A loop phenylalanine, flanked by a proline and a glutamate, marked the centre of the binding site on the target, a PKD domain-containing protein from Natronorubrum. The binder was a 63-residue minibinder. All structures and binding effects described here were predicted, and none is an experimental finding.

Target sequence: MWTRRTFVGTAASTAALLAGCLGDDNGDEDDDATEDNNGYDPHLDEIDDYEPVDRTGESEITIQISPDSEPAFDPDAVMVDSNTEVTWRWSDSAGEIEPVEMHSPCQWTGSDGGTSHSWTFPFEGKYVIGYSSPTVEEVTGTMFVVDPDD

Starting binder: SEKEERKYFRKFLRKYRKFIRKNKSSLSDEEYREKRKKWVRIYYNYLFGRFPYLVYFLEQLLQ

Predicted structure:
């Protein structure tokens, strides 16, 4: 009986991890996320390679998509704080955006009609967004979501 | 997976502690609760049923 509640003992270990979040990592297992680059690696080490336009500190930003332009996303690489409201705008009502790469547990699947879409990203990571239409092959833009300073 | 959920639950709790620190003493109880609901809803919509223990916790905060 207590052995089946040793599953509860596993839950007690989980509770210790939750309590540890108040103070930082507290003797975590190898699989815990603060050092785990095999799970959701946010790919934030790539920021220097992209040299994104820094829009941190802004509560909302707009990304214009012009598929006939090079680059098609303006900006084509951007950096924002977590919880910034991001709006994409385009002209063709048959166009849509969707995630191409998400290095996070985001469940957003893209736009649902129209010529604009807004979303808010609370967890850090690299996000690659694609735009396409019946007449336009996919073009992409890159966004880095970072945690703001305290 | 359960391991990924523990990771993101821990990440959420760090963010939540910072949220409390920034907001609780500077707002009335009602203003704080409404700001917390708005802030928590961002996470809830983002996860949309993924990580069931974390989502359950978020639902309690939205009450």

That phenylalanine, target F123, was surrounded by binder Y8, K11 and K15 from helix 1 and Y43 and Y46 from helix 2. Each mutant was built from and compared with the reference, the best design up to that point, beginning with the starting binder.

## Mutant 1: L13F+Y46H

With L13F+Y46H, the binder was expected to bind about as tightly, and the reference stayed. In helix 1, F13 kept contact with target L18 but not C21. In helix 2, H46 gave up the tyrosine's hydrogen bonds to target S104 and Y127 and formed others to W119 and the P105 backbone as the binder shifted. The tie could have concealed opposing effects.

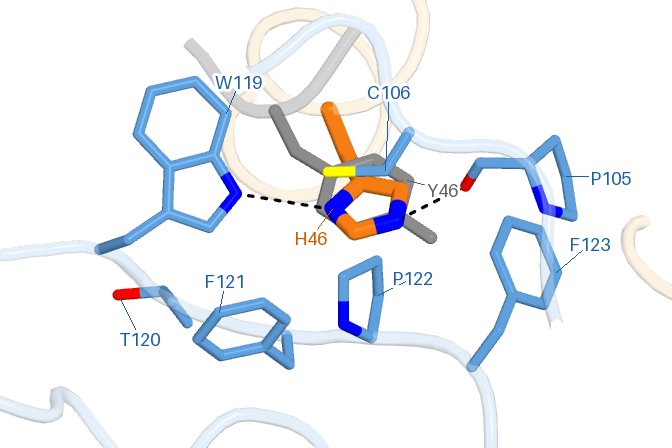
Y46H near target P105, W119 and F123, with the old side chain gray, the new one orange and target residues blue. Here and below, any dashes link polar atoms that lie close in one sampled model; the text goes by what most predictions agree on, which may be fewer bonds.

## Mutant 2: E4I+F51W

E4I+F51W was predicted to hurt binding and was dropped. E4 in helix 1 had rested against target Y40, and F51, in the loop after helix 2, against target P105. The mutant could not be placed reliably, and neither the lost charge nor the larger ring could be singled out.

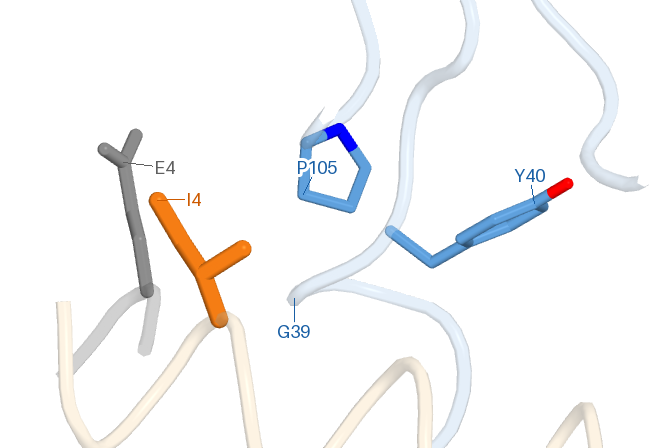
E4I beside target G39, Y40 and P105.

## Mutant 3: L13F

Against the reference, L13F alone was modelled as weaker and was set aside. The leucine had touched target L18 and C21; the phenylalanine's contacts were uncertain. This result suggested that Y46H had offset a penalty in mutant 1.

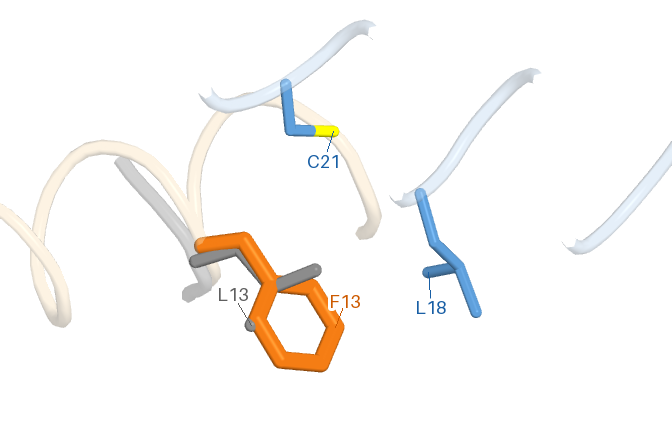
L13F laid onto the earlier design's pose, with target L18 and C21.

## Mutant 4: R6F+L47H

R6F+L47H was computed to be a probably worse binder and was not kept. R6 in helix 1 had only grazed target L17, while L47 in helix 2 lay against target P105. A polar histidine may suit that proline less well than leucine, but no dependable structure emerged and R6F could also have contributed.

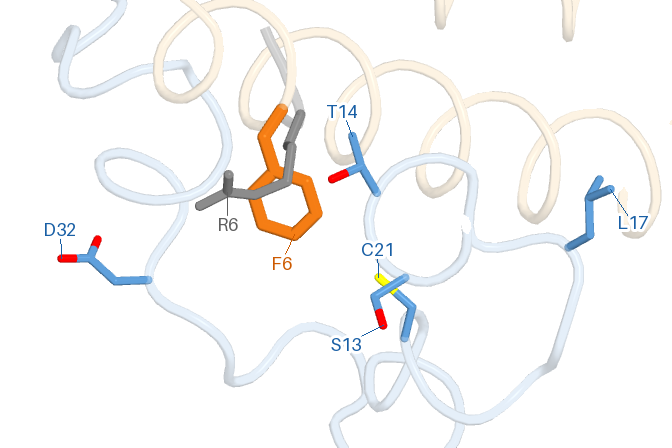
R6F near target T14, L17 and C21.

## Mutant 5: K7Y

In short, the prediction for K7Y was far better, and it became the reference. The helix 1 lysine had hydrogen-bonded to the backbone of target Y40, whereas the tyrosine packed against both N37 and Y40. Binder K15 also gained a salt bridge to target E124, while binder L13 and R50 lost their links to target C21 and Y40, respectively. The broad ring plausibly covered this patch better than a flexible lysine.

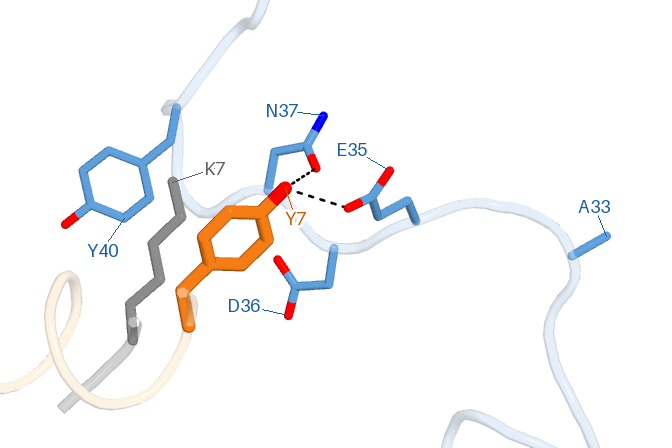
K7Y with target D36, N37 and Y40.

## Mutant 6: F9M+R50Y

With F9M+R50Y, the binder was expected to bind far less tightly, and both changes were discarded. F9 in helix 1 had contacted target L18, and loop residue R50 had lain along target P105 and Q107. Without a credible model of the complex, the new contacts were unknown.

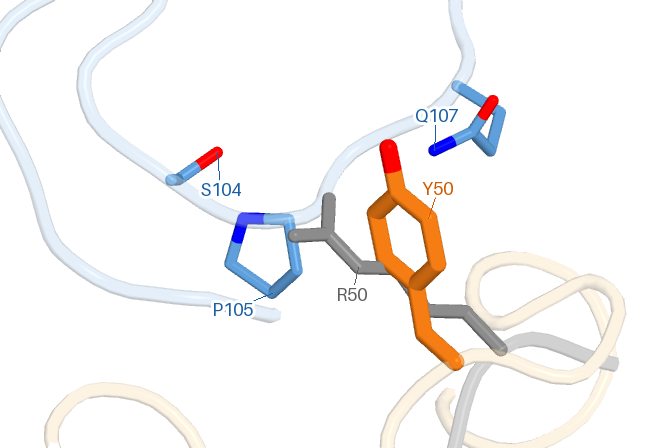
R50Y beside target S104, P105 and Q107.

## Mutant 7: K15N

The K15N change was predicted to hurt binding severely and was rejected. From helix 1, the lysine had reached across target F123 and formed salt bridges with E124 and D147. The short, neutral asparagine reached only D147, through packing and a hydrogen bond. The binder also moved, and its Y46 and F48 lost contact with target Q107. Both length and positive charge appeared to matter on this acidic surface.

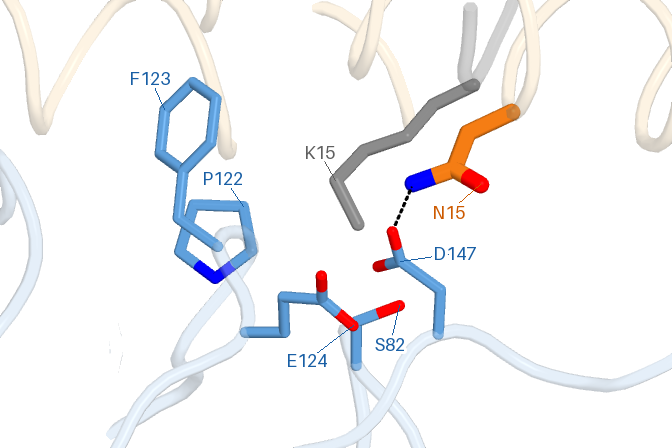
K15N with target F123, E124 and D147.

## Mutant 8: R50Y

Compared with the reference, R50Y alone was modelled as far weaker and was not retained. The arginine had packed against target P105 and Q107, but the mutant had no well-defined placement. A rigid, neutral ring seemed a poor substitute for a flexible cation, and this change was enough to account for mutant 6.

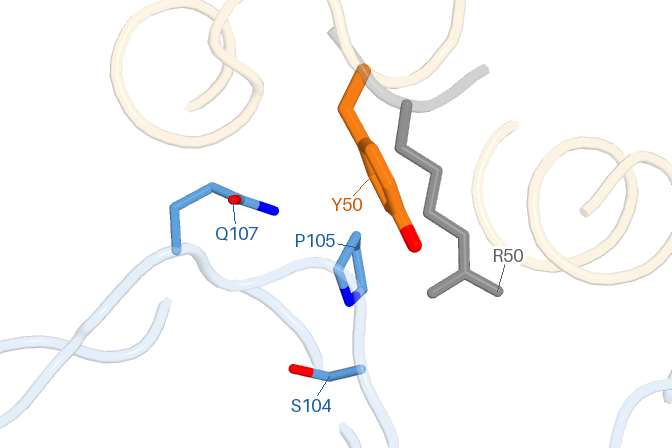
R50Y and target S104, P105 and Q107.

## Mutant 9: N45D

N45D was computed to be a probably neutral change, leaving the reference in place. In helix 2, the asparagine had just brushed target W119, and the similarly sized aspartate made fuller contact. The binder shifted and its F9 left target L18, perhaps cancelling any gain.

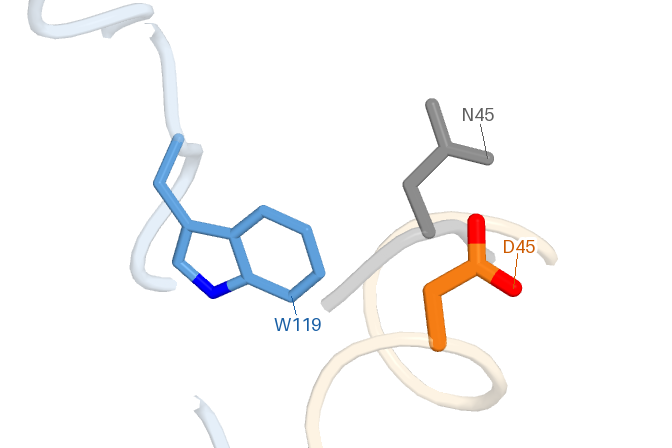
N45D next to target W119.

## Mutant 10: Y7R+Y46I

Put briefly, Y7R+Y46I was predicted to be far worse, and it was dropped. It removed the ring lying against target N37 and Y40, along with the one that contacted target P105, C106 and F121 to F123 and hydrogen-bonded to S104 and Y127. The new arrangement was unresolved, and the loss could not be divided between the changes.

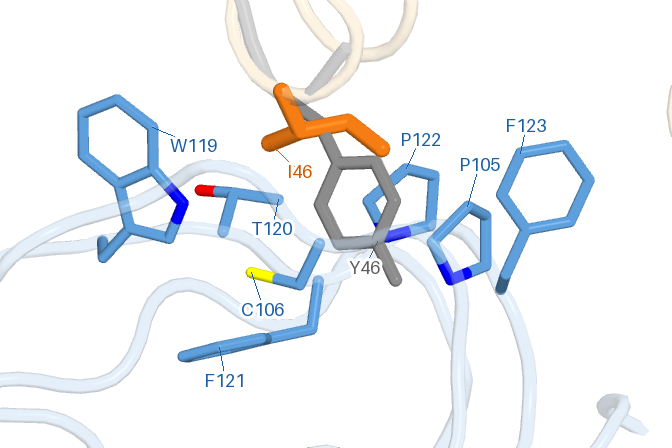
Y46I laid onto the earlier design's pose, with target P105, C106 and F123.

## Mutant 11: R14Y+F51Q

With R14Y+F51Q, binding was expected to be much weaker, so the reference stood. R14 in helix 1 had no steady partner, whereas Y14 met target D30 and D31 and hydrogen-bonded to the D31 backbone. Q51 still touched target P105. In the shifted complex, binder Y7 and Y8 gained hydrogen bonds, but K15 lost its salt bridge to target E124. The contacts did not readily explain so large a decline, although a polar amide may cover proline poorly.

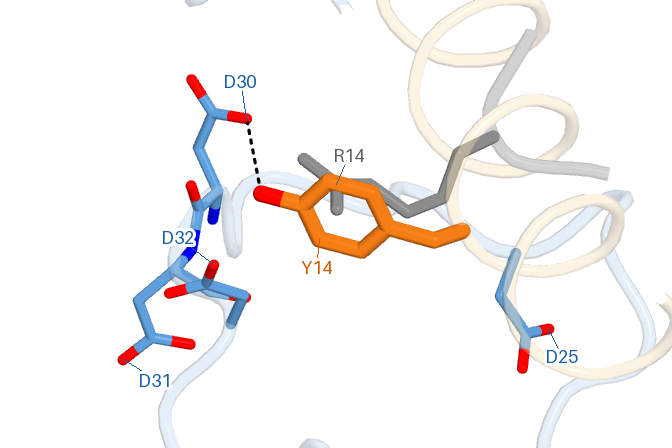
R14Y near target D30, D31 and D32.

## Mutant 12: R50K

The R50K change was predicted to be neutral for binding and was not adopted. Lysine preserved the loop's contacts with target P105 and Q107, though the binder moved and its F9 lost target L18. Set beside R50Y, this suggested that a long, flexible cation mattered more than arginine specifically.

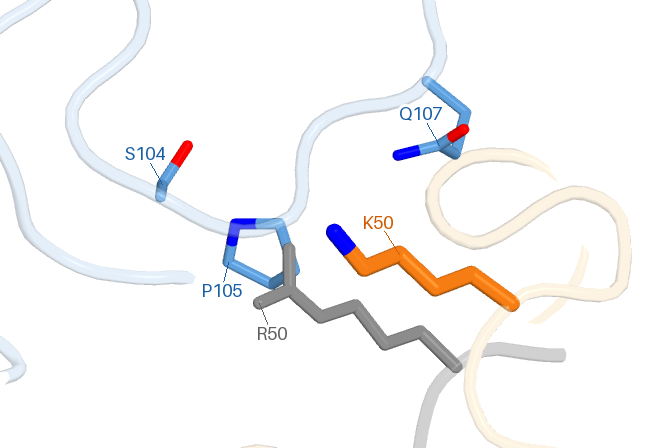
R50K with target S104, P105 and Q107.

## Mutant 13: N45W

Relative to the reference, N45W was modelled as far weaker and was discarded. The asparagine had sat at the edge of target W119, and the mutant yielded no trustworthy structure. Since aspartate was tolerated, the position probably lacked room for a bulky indole.

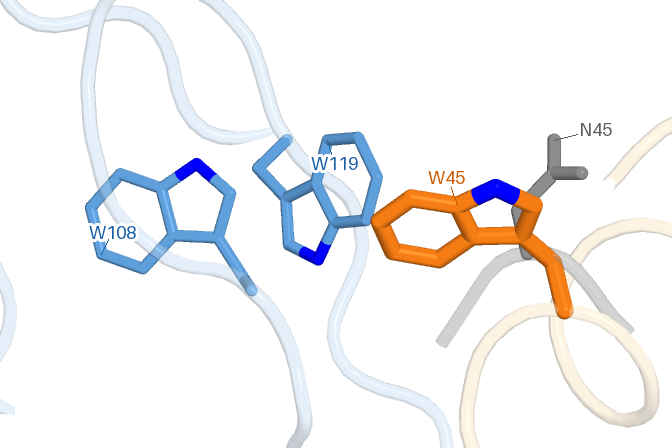
N45W laid onto the earlier design's pose, with target W108 and W119.

## Mutant 14: L13F

L13F, now combined with the retained Y7, was computed to be a probably worse binder and was again left out. In this reference the leucine touched target L22, whereas the phenylalanine found no stable partner in a shifted complex. Added hydrophobic bulk apparently could not replace the leucine's fit.

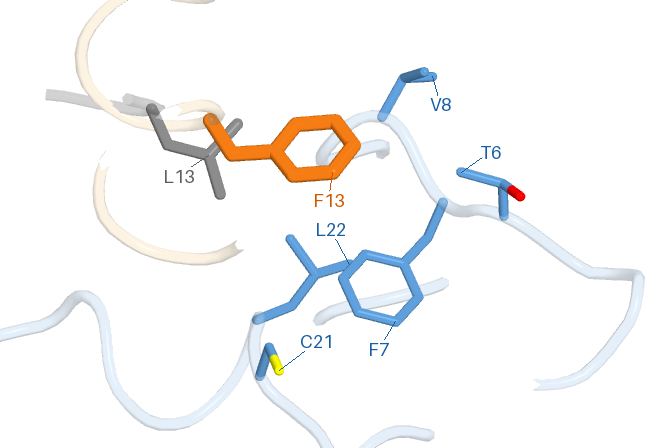
L13F near target C21 and L22.

## Mutant 15: Y8V+R50H

Summed up, the prediction for Y8V+R50H was far worse, and neither change was kept. Y8 in helix 1 had spanned target P105 and F123, and R50 had contacted target P105 and Q107. Both shorter replacements may have fallen short of these partners, but the binding geometry was uncertain and neither was tested alone.

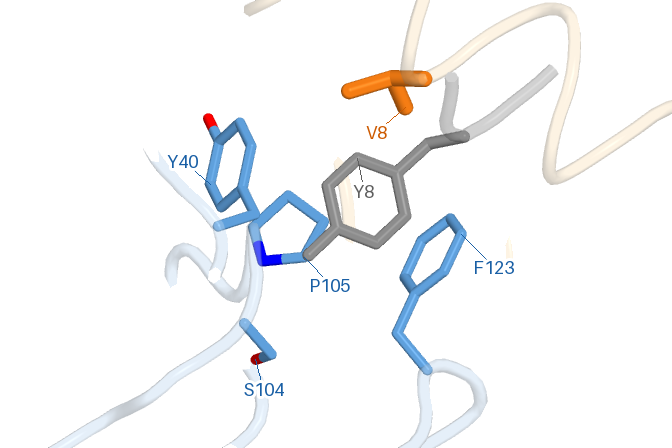
Y8V with target Y40, P105 and F123.

## Mutant 16: Y46N

With Y46N, the binder was expected to bind far more tightly, and this mutant became the reference. The asparagine lost the ring's contacts with target P105, F121 and F123 and its hydrogen bonds to S104 and Y127. It instead hydrogen-bonded to target W119 and the T120 backbone, keeping the main-chain bond to Q107. As the binder resettled, its L47 reached target F123 and its R50 bonded to the target P105 backbone, while binder F9 and F48 lost packing.

A compact polar residue may have let helix 2 seat better. Histidine had also bonded to target W119 in mutant 1, which an isoleucine side chain cannot do.

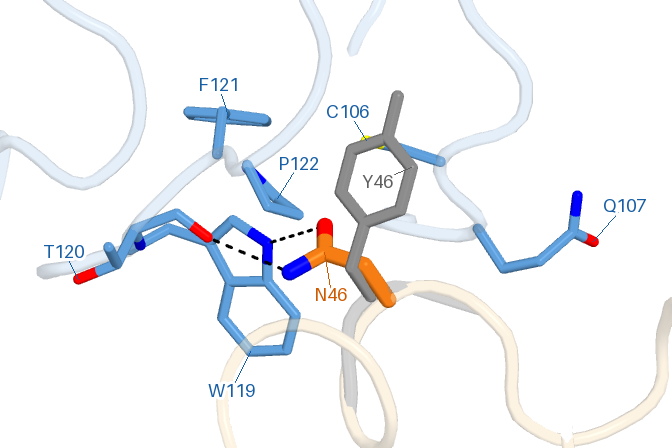
Y46N with the old binder laid onto the new pose, beside target Q107, W119 and T120.

## Mutant 17: Y43F+F48I

Y43F+F48I was predicted to help binding, and both changes were kept. In helix 2, F43 covered target P122 and F123 as the tyrosine had, and in the loop, I48 only skimmed target Q107, like its predecessor. The binder shifted, but these unchanged contacts did not explain the gain, and neither change could be credited alone.

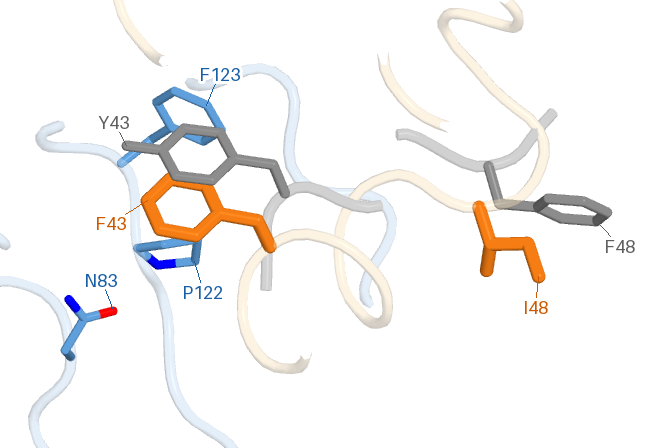
Y43F+F48I with target N83, P122 and F123.

## The resulting design

The best design carried K7Y+Y43F+Y46N+F48I. It was predicted to bind far better than the start, with a confidently modelled interface.

Final binder: SEKEERYYFRKFLRKYRKFIRKNKSSLSDEEYREKRKKWVRIFYNNLIGRFPYLVYFLEQLLQ

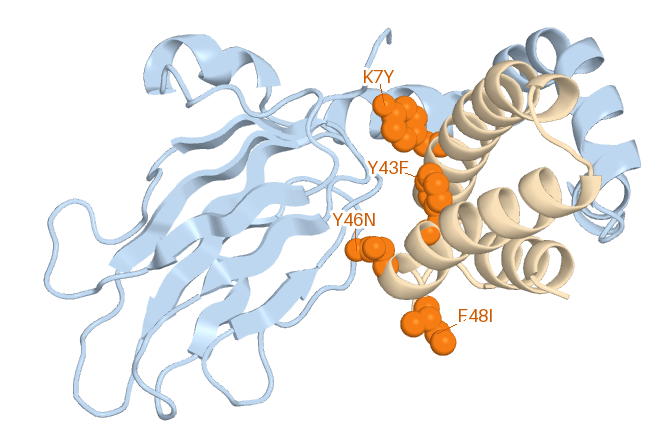
The whole final complex, with the target pale blue, the binder pale orange and side chains that differ from the start as orange spheres.

## What the target favored

The predictions favored nonpolar cover over target P105, P122 and F123, supplied by binder Y8, I42, F43, L47 and F51, plus a tyrosine at binder position 7 against target N37 and Y40. Binder K11, K15 and K18 supplied long, positive side chains for target E124, D147 and D150, although only K15 was tested. Binder position 46 did best with a small amide bonding to target W119 and T120, and position 50 accepted arginine or lysine.

On the binder, the predictions argued against asparagine at 15, phenylalanine at 13, tryptophan at 45 and tyrosine at 50. Replacing Y8, L47 or F51 also looked costly, though only paired changes supported this. Overall, they favored side chains matched to the local space and charge over bulk alone.